Mutating a minibinder against flagellar protein FlbD

The target is flagellar protein FlbD from Micrococcales.

Target sequence: MIVVTRLDGRHFAVNPDLIERIFESPDTTLVMADGARFIVTEAMVEVIEKIAHFRARVISIAYNDDDEGATTRTSPRLSIIHPTGPAGGATTGGH

Starting binder sequence: QNSLEREIRKIKIARTERNIKIYEKALEKLERRGDDDEELIREIKINLMELRRMLRKLMEELAAEQ

The two are predicted to dock like this:
């Protein structure tokens, strides 16, 4: 969920996955998957940043293998300690 | 004809299913870890309910076009 503000000042939460399009004309308009439209006071860039932040948080949780407890140490928020395959992936066998 | 609209609806269905899987996996991990993400767990549960409703509606519309 992200929180946005209608023109009348009322706040509401929006599921970003239901937003189909965003445009400015000049106010930011959210076009929902069901065809509903909301005009919000936030700039389009701010709405996009809120969406990106929420999605990044969810994806990180879903696919963070470090939570399996395989490592015996706590990692900082940025865990770029051992990049395996710095040029394009973890390849093991040359030929 | 309706074939373009049907293909667009199939794409929306596939995207919705993928997003549901991402949320389900995140929720599973959050519930296993416990307690410091209760607000996020609630938000993800709400998002899942909305996506599942949207998926059901999309599938009903696709079946009705048959």

All structures here, and every judgment of whether a mutation strengthens, weakens or preserves binding, are computed rather than measured.

Trial 1 makes p.Asn19Phe in the binder's first helix, and the variant is predicted to bind more weakly than the start. Asn19 hydrogen bonds to target Asp17. Phenylalanine rests against target Arg55 instead, and it has no donor to offer a carboxylate, so the new packing apparently fails to repay the lost bond. The starting sequence remains the working design.

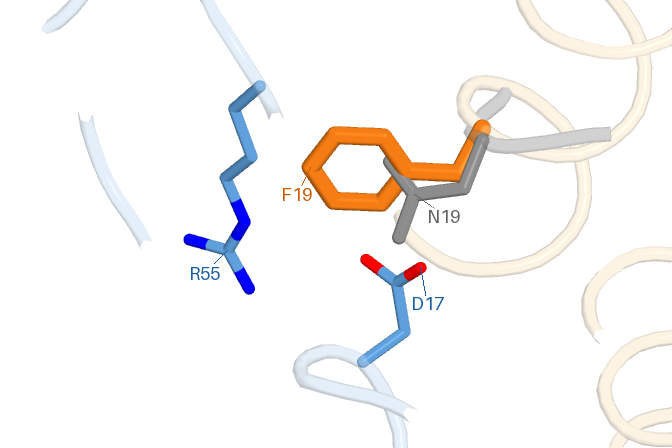
The p.Asn19Phe site with target Asp17 and Arg55, showing the old side chain in gray, the new one in orange and target residues in blue. Only one of the repeated predictions is pictured each time, with dashes for its possible hydrogen bonds; the text goes by what most predictions agree on, which may be fewer bonds.

Trial 2, p.Lys29Tyr, further along the same helix, is computed to be unfavorable. The lysine lies against target Ile61 and Ala62 and hydrogen bonds to the backbone of target Asn64. Tyrosine keeps Ile61 and reaches target Asp65, but gives up Ala62 and the backbone bond. A flexible chain with a polar tip probably fits this end of the target helix better than a rigid ring.

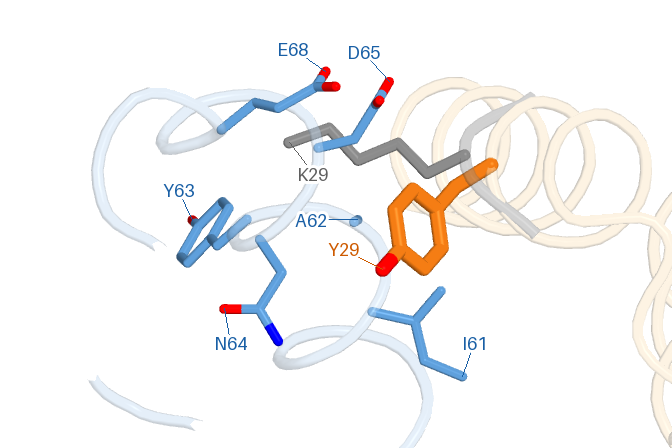
The p.Lys29Tyr site with target Ile61, Ala62, Asn64 and Asp65.

In trial 3, p.Tyr23Asp in the first helix is predicted to be deleterious. Tyr23 does two jobs, hydrogen bonding to target Asp17 and packing against the target's Asp17, Phe54 and Val58. Aspartate does neither, and it puts a negative charge next to that of Asp17. Binder Ile22 picks up target Val58 and Ile59, which seems too little to offset the missing ring and the likely repulsion.

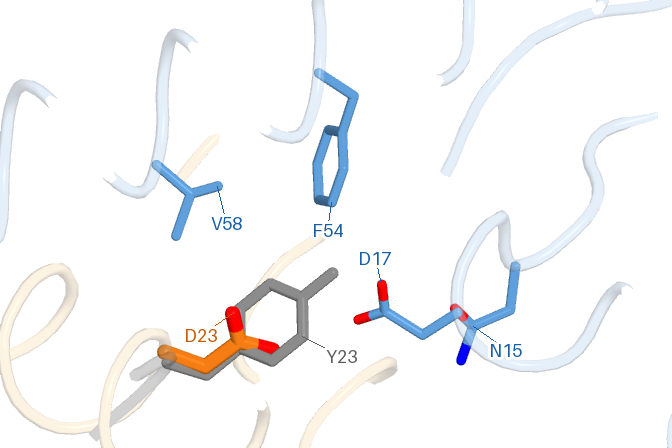
The p.Tyr23Asp site with target Asn15, Asp17, Phe54 and Val58.

Trial 4 changes the neighboring residue with p.Ile22Phe, and this variant is predicted to bind much more weakly. Isoleucine touches target Tyr63, while phenylalanine touches Val58 and Ile59 as well. Further up the helix, however, binder Lys25 loses target Ala62, and binder Ala26 loses both Ile61 and Ala62. The bulky ring may prop the helices apart, so that one residue gains contacts at its neighbors' expense.

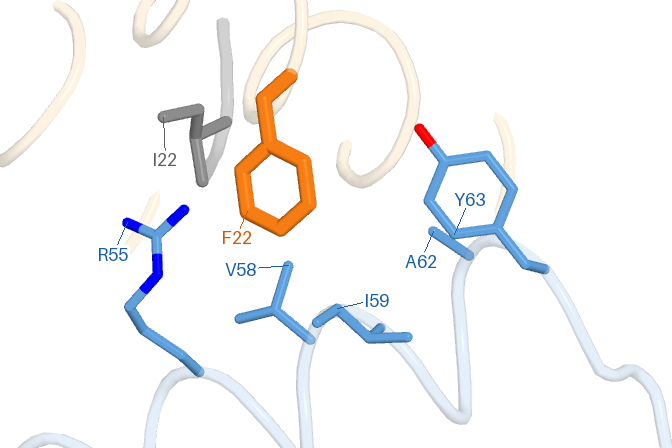
The p.Ile22Phe site with target Val58, Ile59, Ala62 and Tyr63.

Trial 5 moves to the second helix with p.Met54Tyr, which is predicted to be beneficial. Methionine contacts only target Leu18. Tyrosine keeps that contact and extends to target Ala33, while binder Asn19 settles against target Asp17. The broad ring plausibly covers this small nonpolar patch more completely. Tyr54 joins the working design.

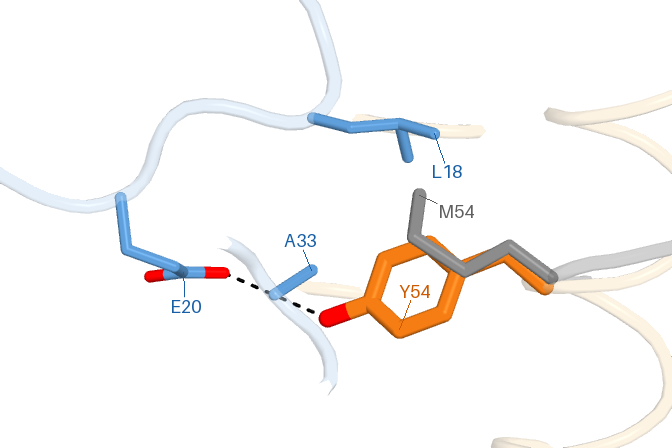
The p.Met54Tyr site with target Leu18, Glu20 and Ala33.

Trial 6 repeats p.Tyr23Asp, now with Tyr54 present, and it is again computed to be unfavorable. The ring's packing and hydrogen bond give way to a like charge beside target Asp17, and this time binder Asn19 also loses its bond to that residue. A new salt bridge between binder Lys29 and target Asp65 does not rescue the variant, so Tyr23 stays.

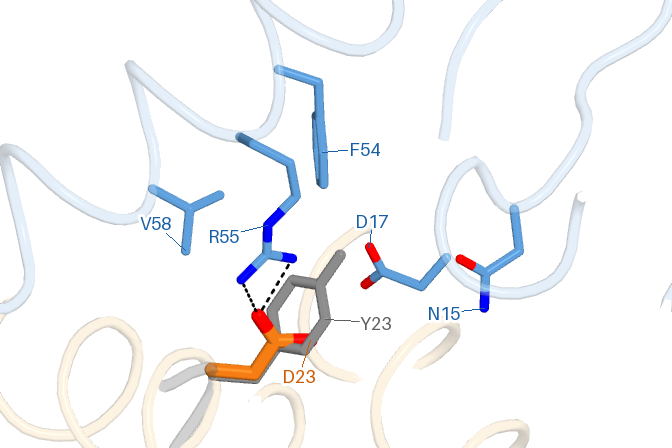
The p.Tyr23Asp site with target Asn15, Asp17, Phe54, Arg55 and Val58.

With p.Tyr54Asn, trial 7 yields a design predicted to bind more weakly. Asparagine still touches target Leu18 but falls short of Ala33, and binder Asn19 no longer packs against target Asp17. Both contacts that arrived with tyrosine are gone, which supports the idea that this position benefits from a large side chain. Tyr54 is retained.

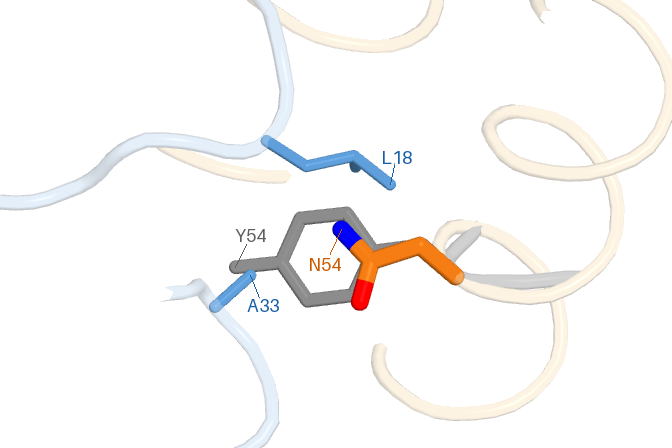
The p.Tyr54Asn site with target Leu18 and Ala33, the old binder superimposed on the new pose.

Trial 8, p.Leu40Phe in the second helix, is predicted to be neutral. Leucine leans on target Arg57, and phenylalanine adds the target's Phe54 and Ile61. The contacts do not explain why the extra packing brings no gain. The working design keeps Leu40.

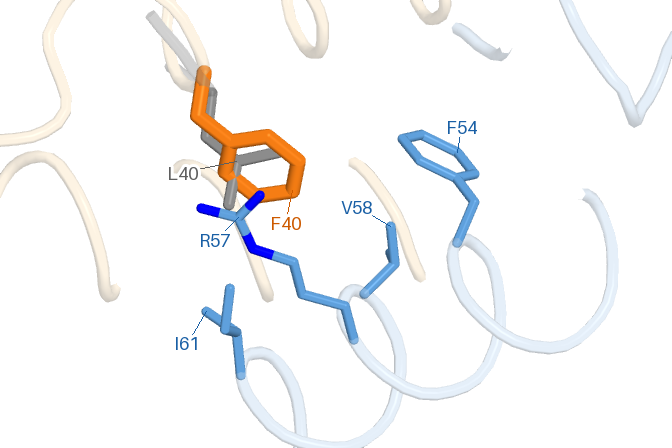
The p.Leu40Phe site with target Phe54, Arg57, Val58 and Ile61.

In trial 9, p.Asn19Ile leaves predicted binding about the same. Isoleucine cannot hydrogen bond to target Asp17 as asparagine does, but it stays packed against it. This refines the reading of trial 1: the bond is apparently dispensable, at least with Tyr54 present, and phenylalanine may have suffered from its bulk or from leaving Asp17 altogether. Asn19 remains.

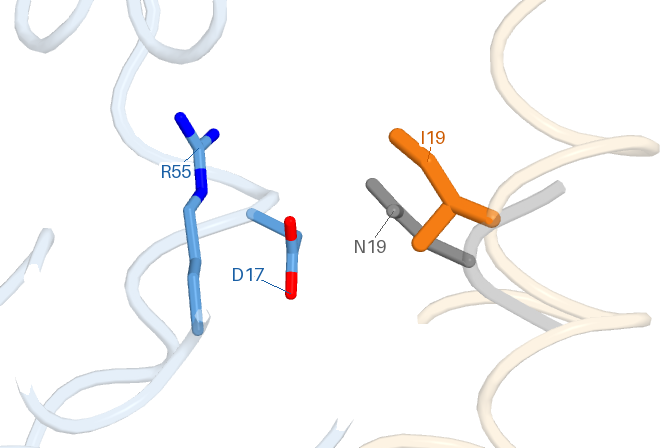
The p.Asn19Ile site with target Asp17 and Arg55.

Trial 10 introduces p.Glu50Phe in the second helix and is computed to be strongly unfavorable. Glutamate hydrogen bonds to target Asn15 and touches target Leu18, whereas phenylalanine retains only Leu18. Packing also disappears between binder Asn19 and target Asp17, binder Ile22 and target Tyr63, and binder Glu43 and target Met1, although binder Asn47 gains a bond to the Met1 backbone. Such scattered changes suggest that replacing a polar partner of Asn15 with a ring shifts how the whole binder sits. The mutation is dropped.

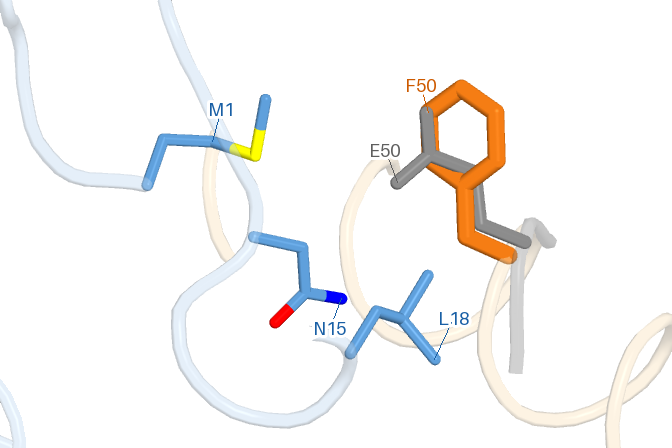
The p.Glu50Phe site with target Met1, Asn15 and Leu18.

Trial 11 makes p.Asn47Asp, one helical turn away, and the result is predicted to bind more tightly. In the working design, asparagine merely rests against target Asn15. Aspartate keeps that contact, bonds to Asn15 through its own backbone, and both packs against target Met1 and hydrogen bonds to its backbone. The two side chains are nearly the same size, so the gain probably comes from the carboxylate, a strong acceptor. Met1 begins the modelled chain, where a positive amino terminus could add attraction. Asp47 is carried forward.

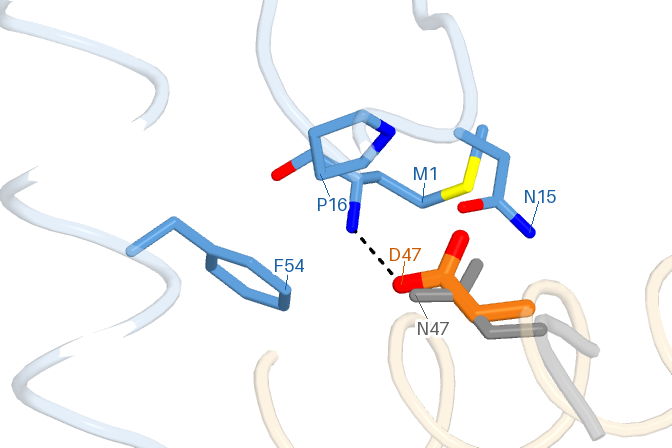
The p.Asn47Asp site with target Met1, Asn15, Pro16 and Phe54.

Trial 12, p.Lys21Ser in the first helix, is predicted to be neutral. Neither lysine nor serine makes a lasting contact with the target, so shortening the side chain and removing its charge presumably leave the interface alone. Lys21 stays.

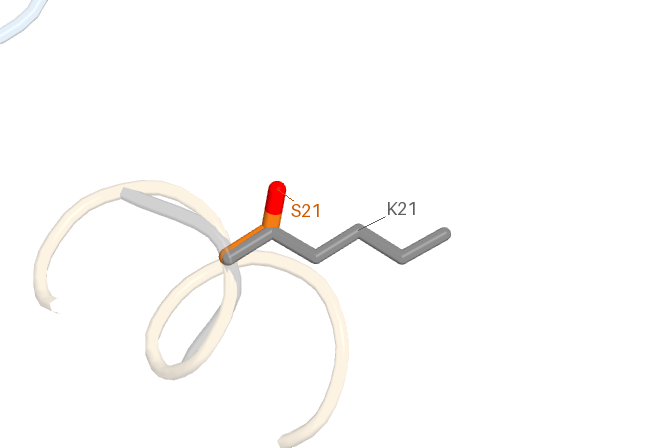
The p.Lys21Ser site, with the old binder superimposed on the new pose and no target residue near enough to draw.

In trial 13, p.Glu17Gln, also in the first helix, has no appreciable computed effect. Binder position 17 does not engage the target consistently as either an acid or an amide, which likely explains the indifference. The working design is unchanged.

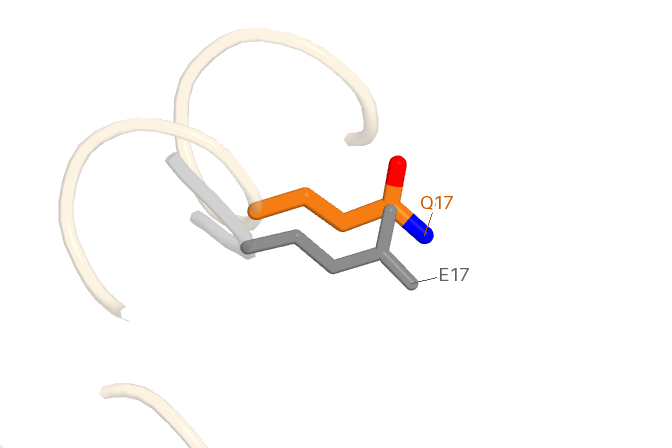
The p.Glu17Gln site, with no target residue near enough to draw.

Trial 14 tests p.Leu51Asn in the second helix, and it is computed to be favorable. Leucine packs against target Asp17 and Leu18. Asparagine trades that packing for hydrogen bonds to target Asn15 and Asp17. Polar groups give up water when a binder covers them, and leucine offers nothing in return, whereas an amide can both donate and accept hydrogen bonds. That may be why the polar residue suits this spot better. Asn51 enters the working design.

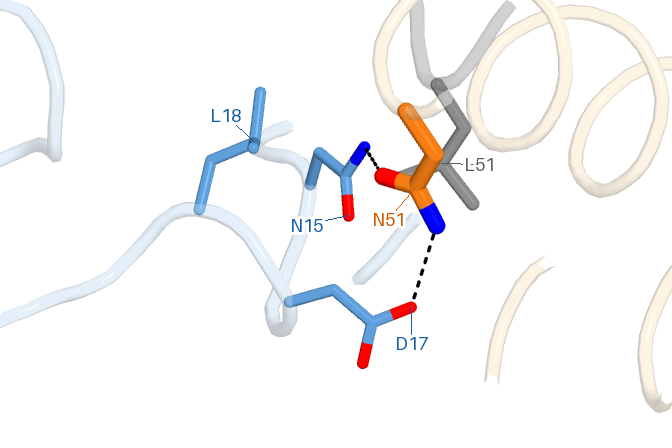
The p.Leu51Asn site with target Asn15, Asp17 and Leu18.

With p.Lys25Arg in the first helix, trial 15 gives a variant predicted to bind about as tightly as the working design. Lysine touches target Ala62, and arginine adds a hydrogen bond to that residue's backbone and packing against target Tyr63. The cost of holding a long, flexible side chain in place may cancel these gains, though the contacts alone cannot tell. Lys25 is kept.

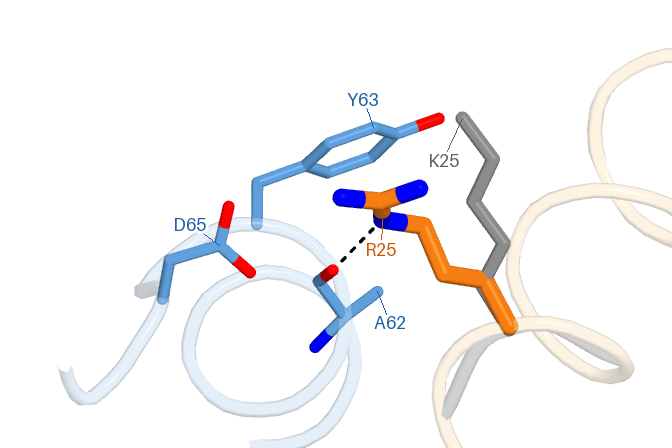
The p.Lys25Arg site with target Ala62, Tyr63 and Asp65.

Trial 16, p.Glu50Gln, is predicted to be neutral. Glutamine preserves the hydrogen bond to target Asn15 while removing the charge. Set beside the phenylalanine of trial 10, this suggests that position 50 needs a suitably shaped polar partner for Asn15, and that it need not be an acid. Glu50 remains.

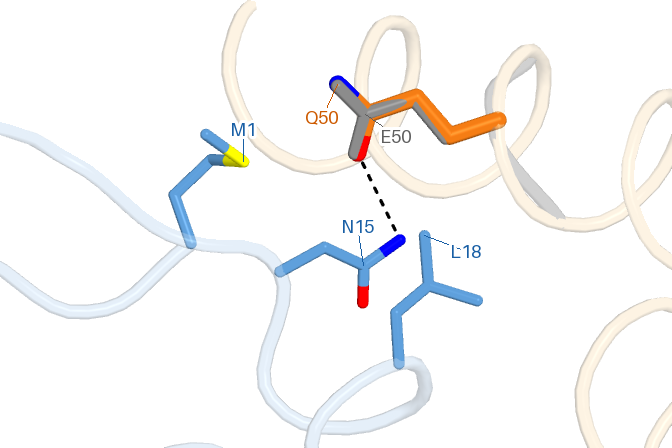
The p.Glu50Gln site with target Met1, Asn15 and Leu18.

In trial 17, p.Glu43Ser in the second helix leaves computed binding essentially unchanged. Both residues touch target Met1, and serine also hydrogen bonds to its backbone. With binder Asp47 already bonded there, another partner may add little. The mutation is not adopted.

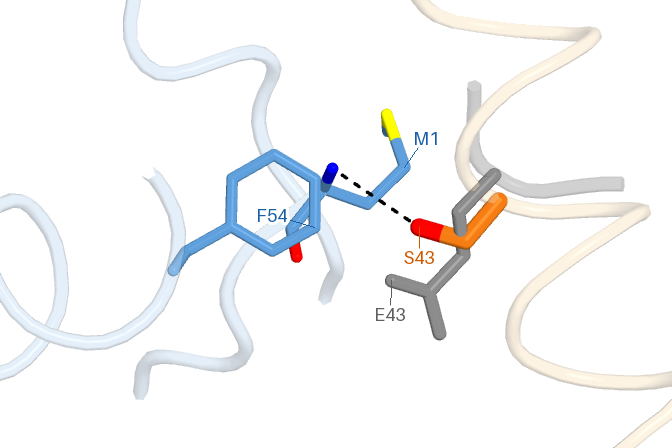
The p.Glu43Ser site with target Met1 and Phe54.

The best design overall is the one from trial 14, carrying p.Asn47Asp/p.Leu51Asn/p.Met54Tyr. It is predicted to bind much more tightly than the starting binder, and its interface is modelled with confidence.

Final binder sequence: QNSLEREIRKIKIARTERNIKIYEKALEKLERRGDDDEELIREIKIDLMENRRYLRKLMEELAAEQ

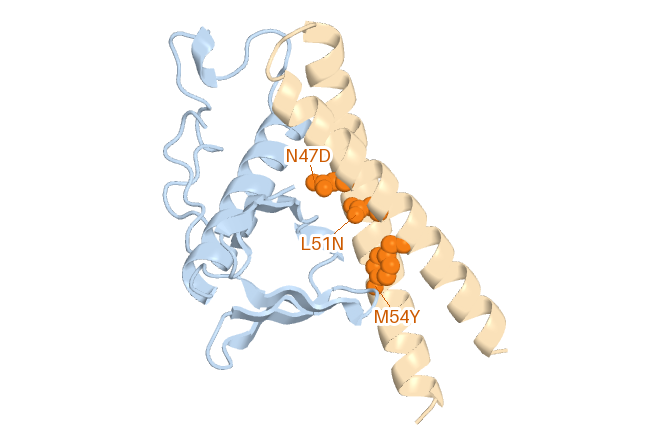
The final complex, with the target in pale blue, the binder in pale orange and the side chains that differ from the start as orange spheres.

The predictions favor a binder that meets the target's Met1 backbone, Asn15 and Asp17 with polar side chains from its second helix. That means aspartate at binder position 47, glutamate or glutamine at 50, and asparagine at 51 to bridge Asn15 and Asp17. Beside this network, position 54 does best with tyrosine, large enough to span target Leu18 and Ala33.

On the first helix, the predictions favor keeping Tyr23, which links target Asp17 to the nonpolar Phe54 and Val58. Binder Ile22, the small Ala26 and the flexible Lys29 then lie closely along the target from Ile59 to Asn64, while position 19 accepts asparagine or isoleucine. Salt bridges from binder Lys12 to target Glu20 and from binder Asp37 to target Arg57 appear in both the starting and final models, but their importance is untested.

The changes to avoid, according to the predictions, are aspartate at binder position 23, phenylalanine at 19, 22 or 50, tyrosine at 29, and a short amide at 54. The mutations tried at binder positions 17, 21, 25, 40 and 43 make little difference, even when they add contacts. Against this target, predicted binding tends to improve when a side chain matches the chemistry it faces without displacing its neighbors.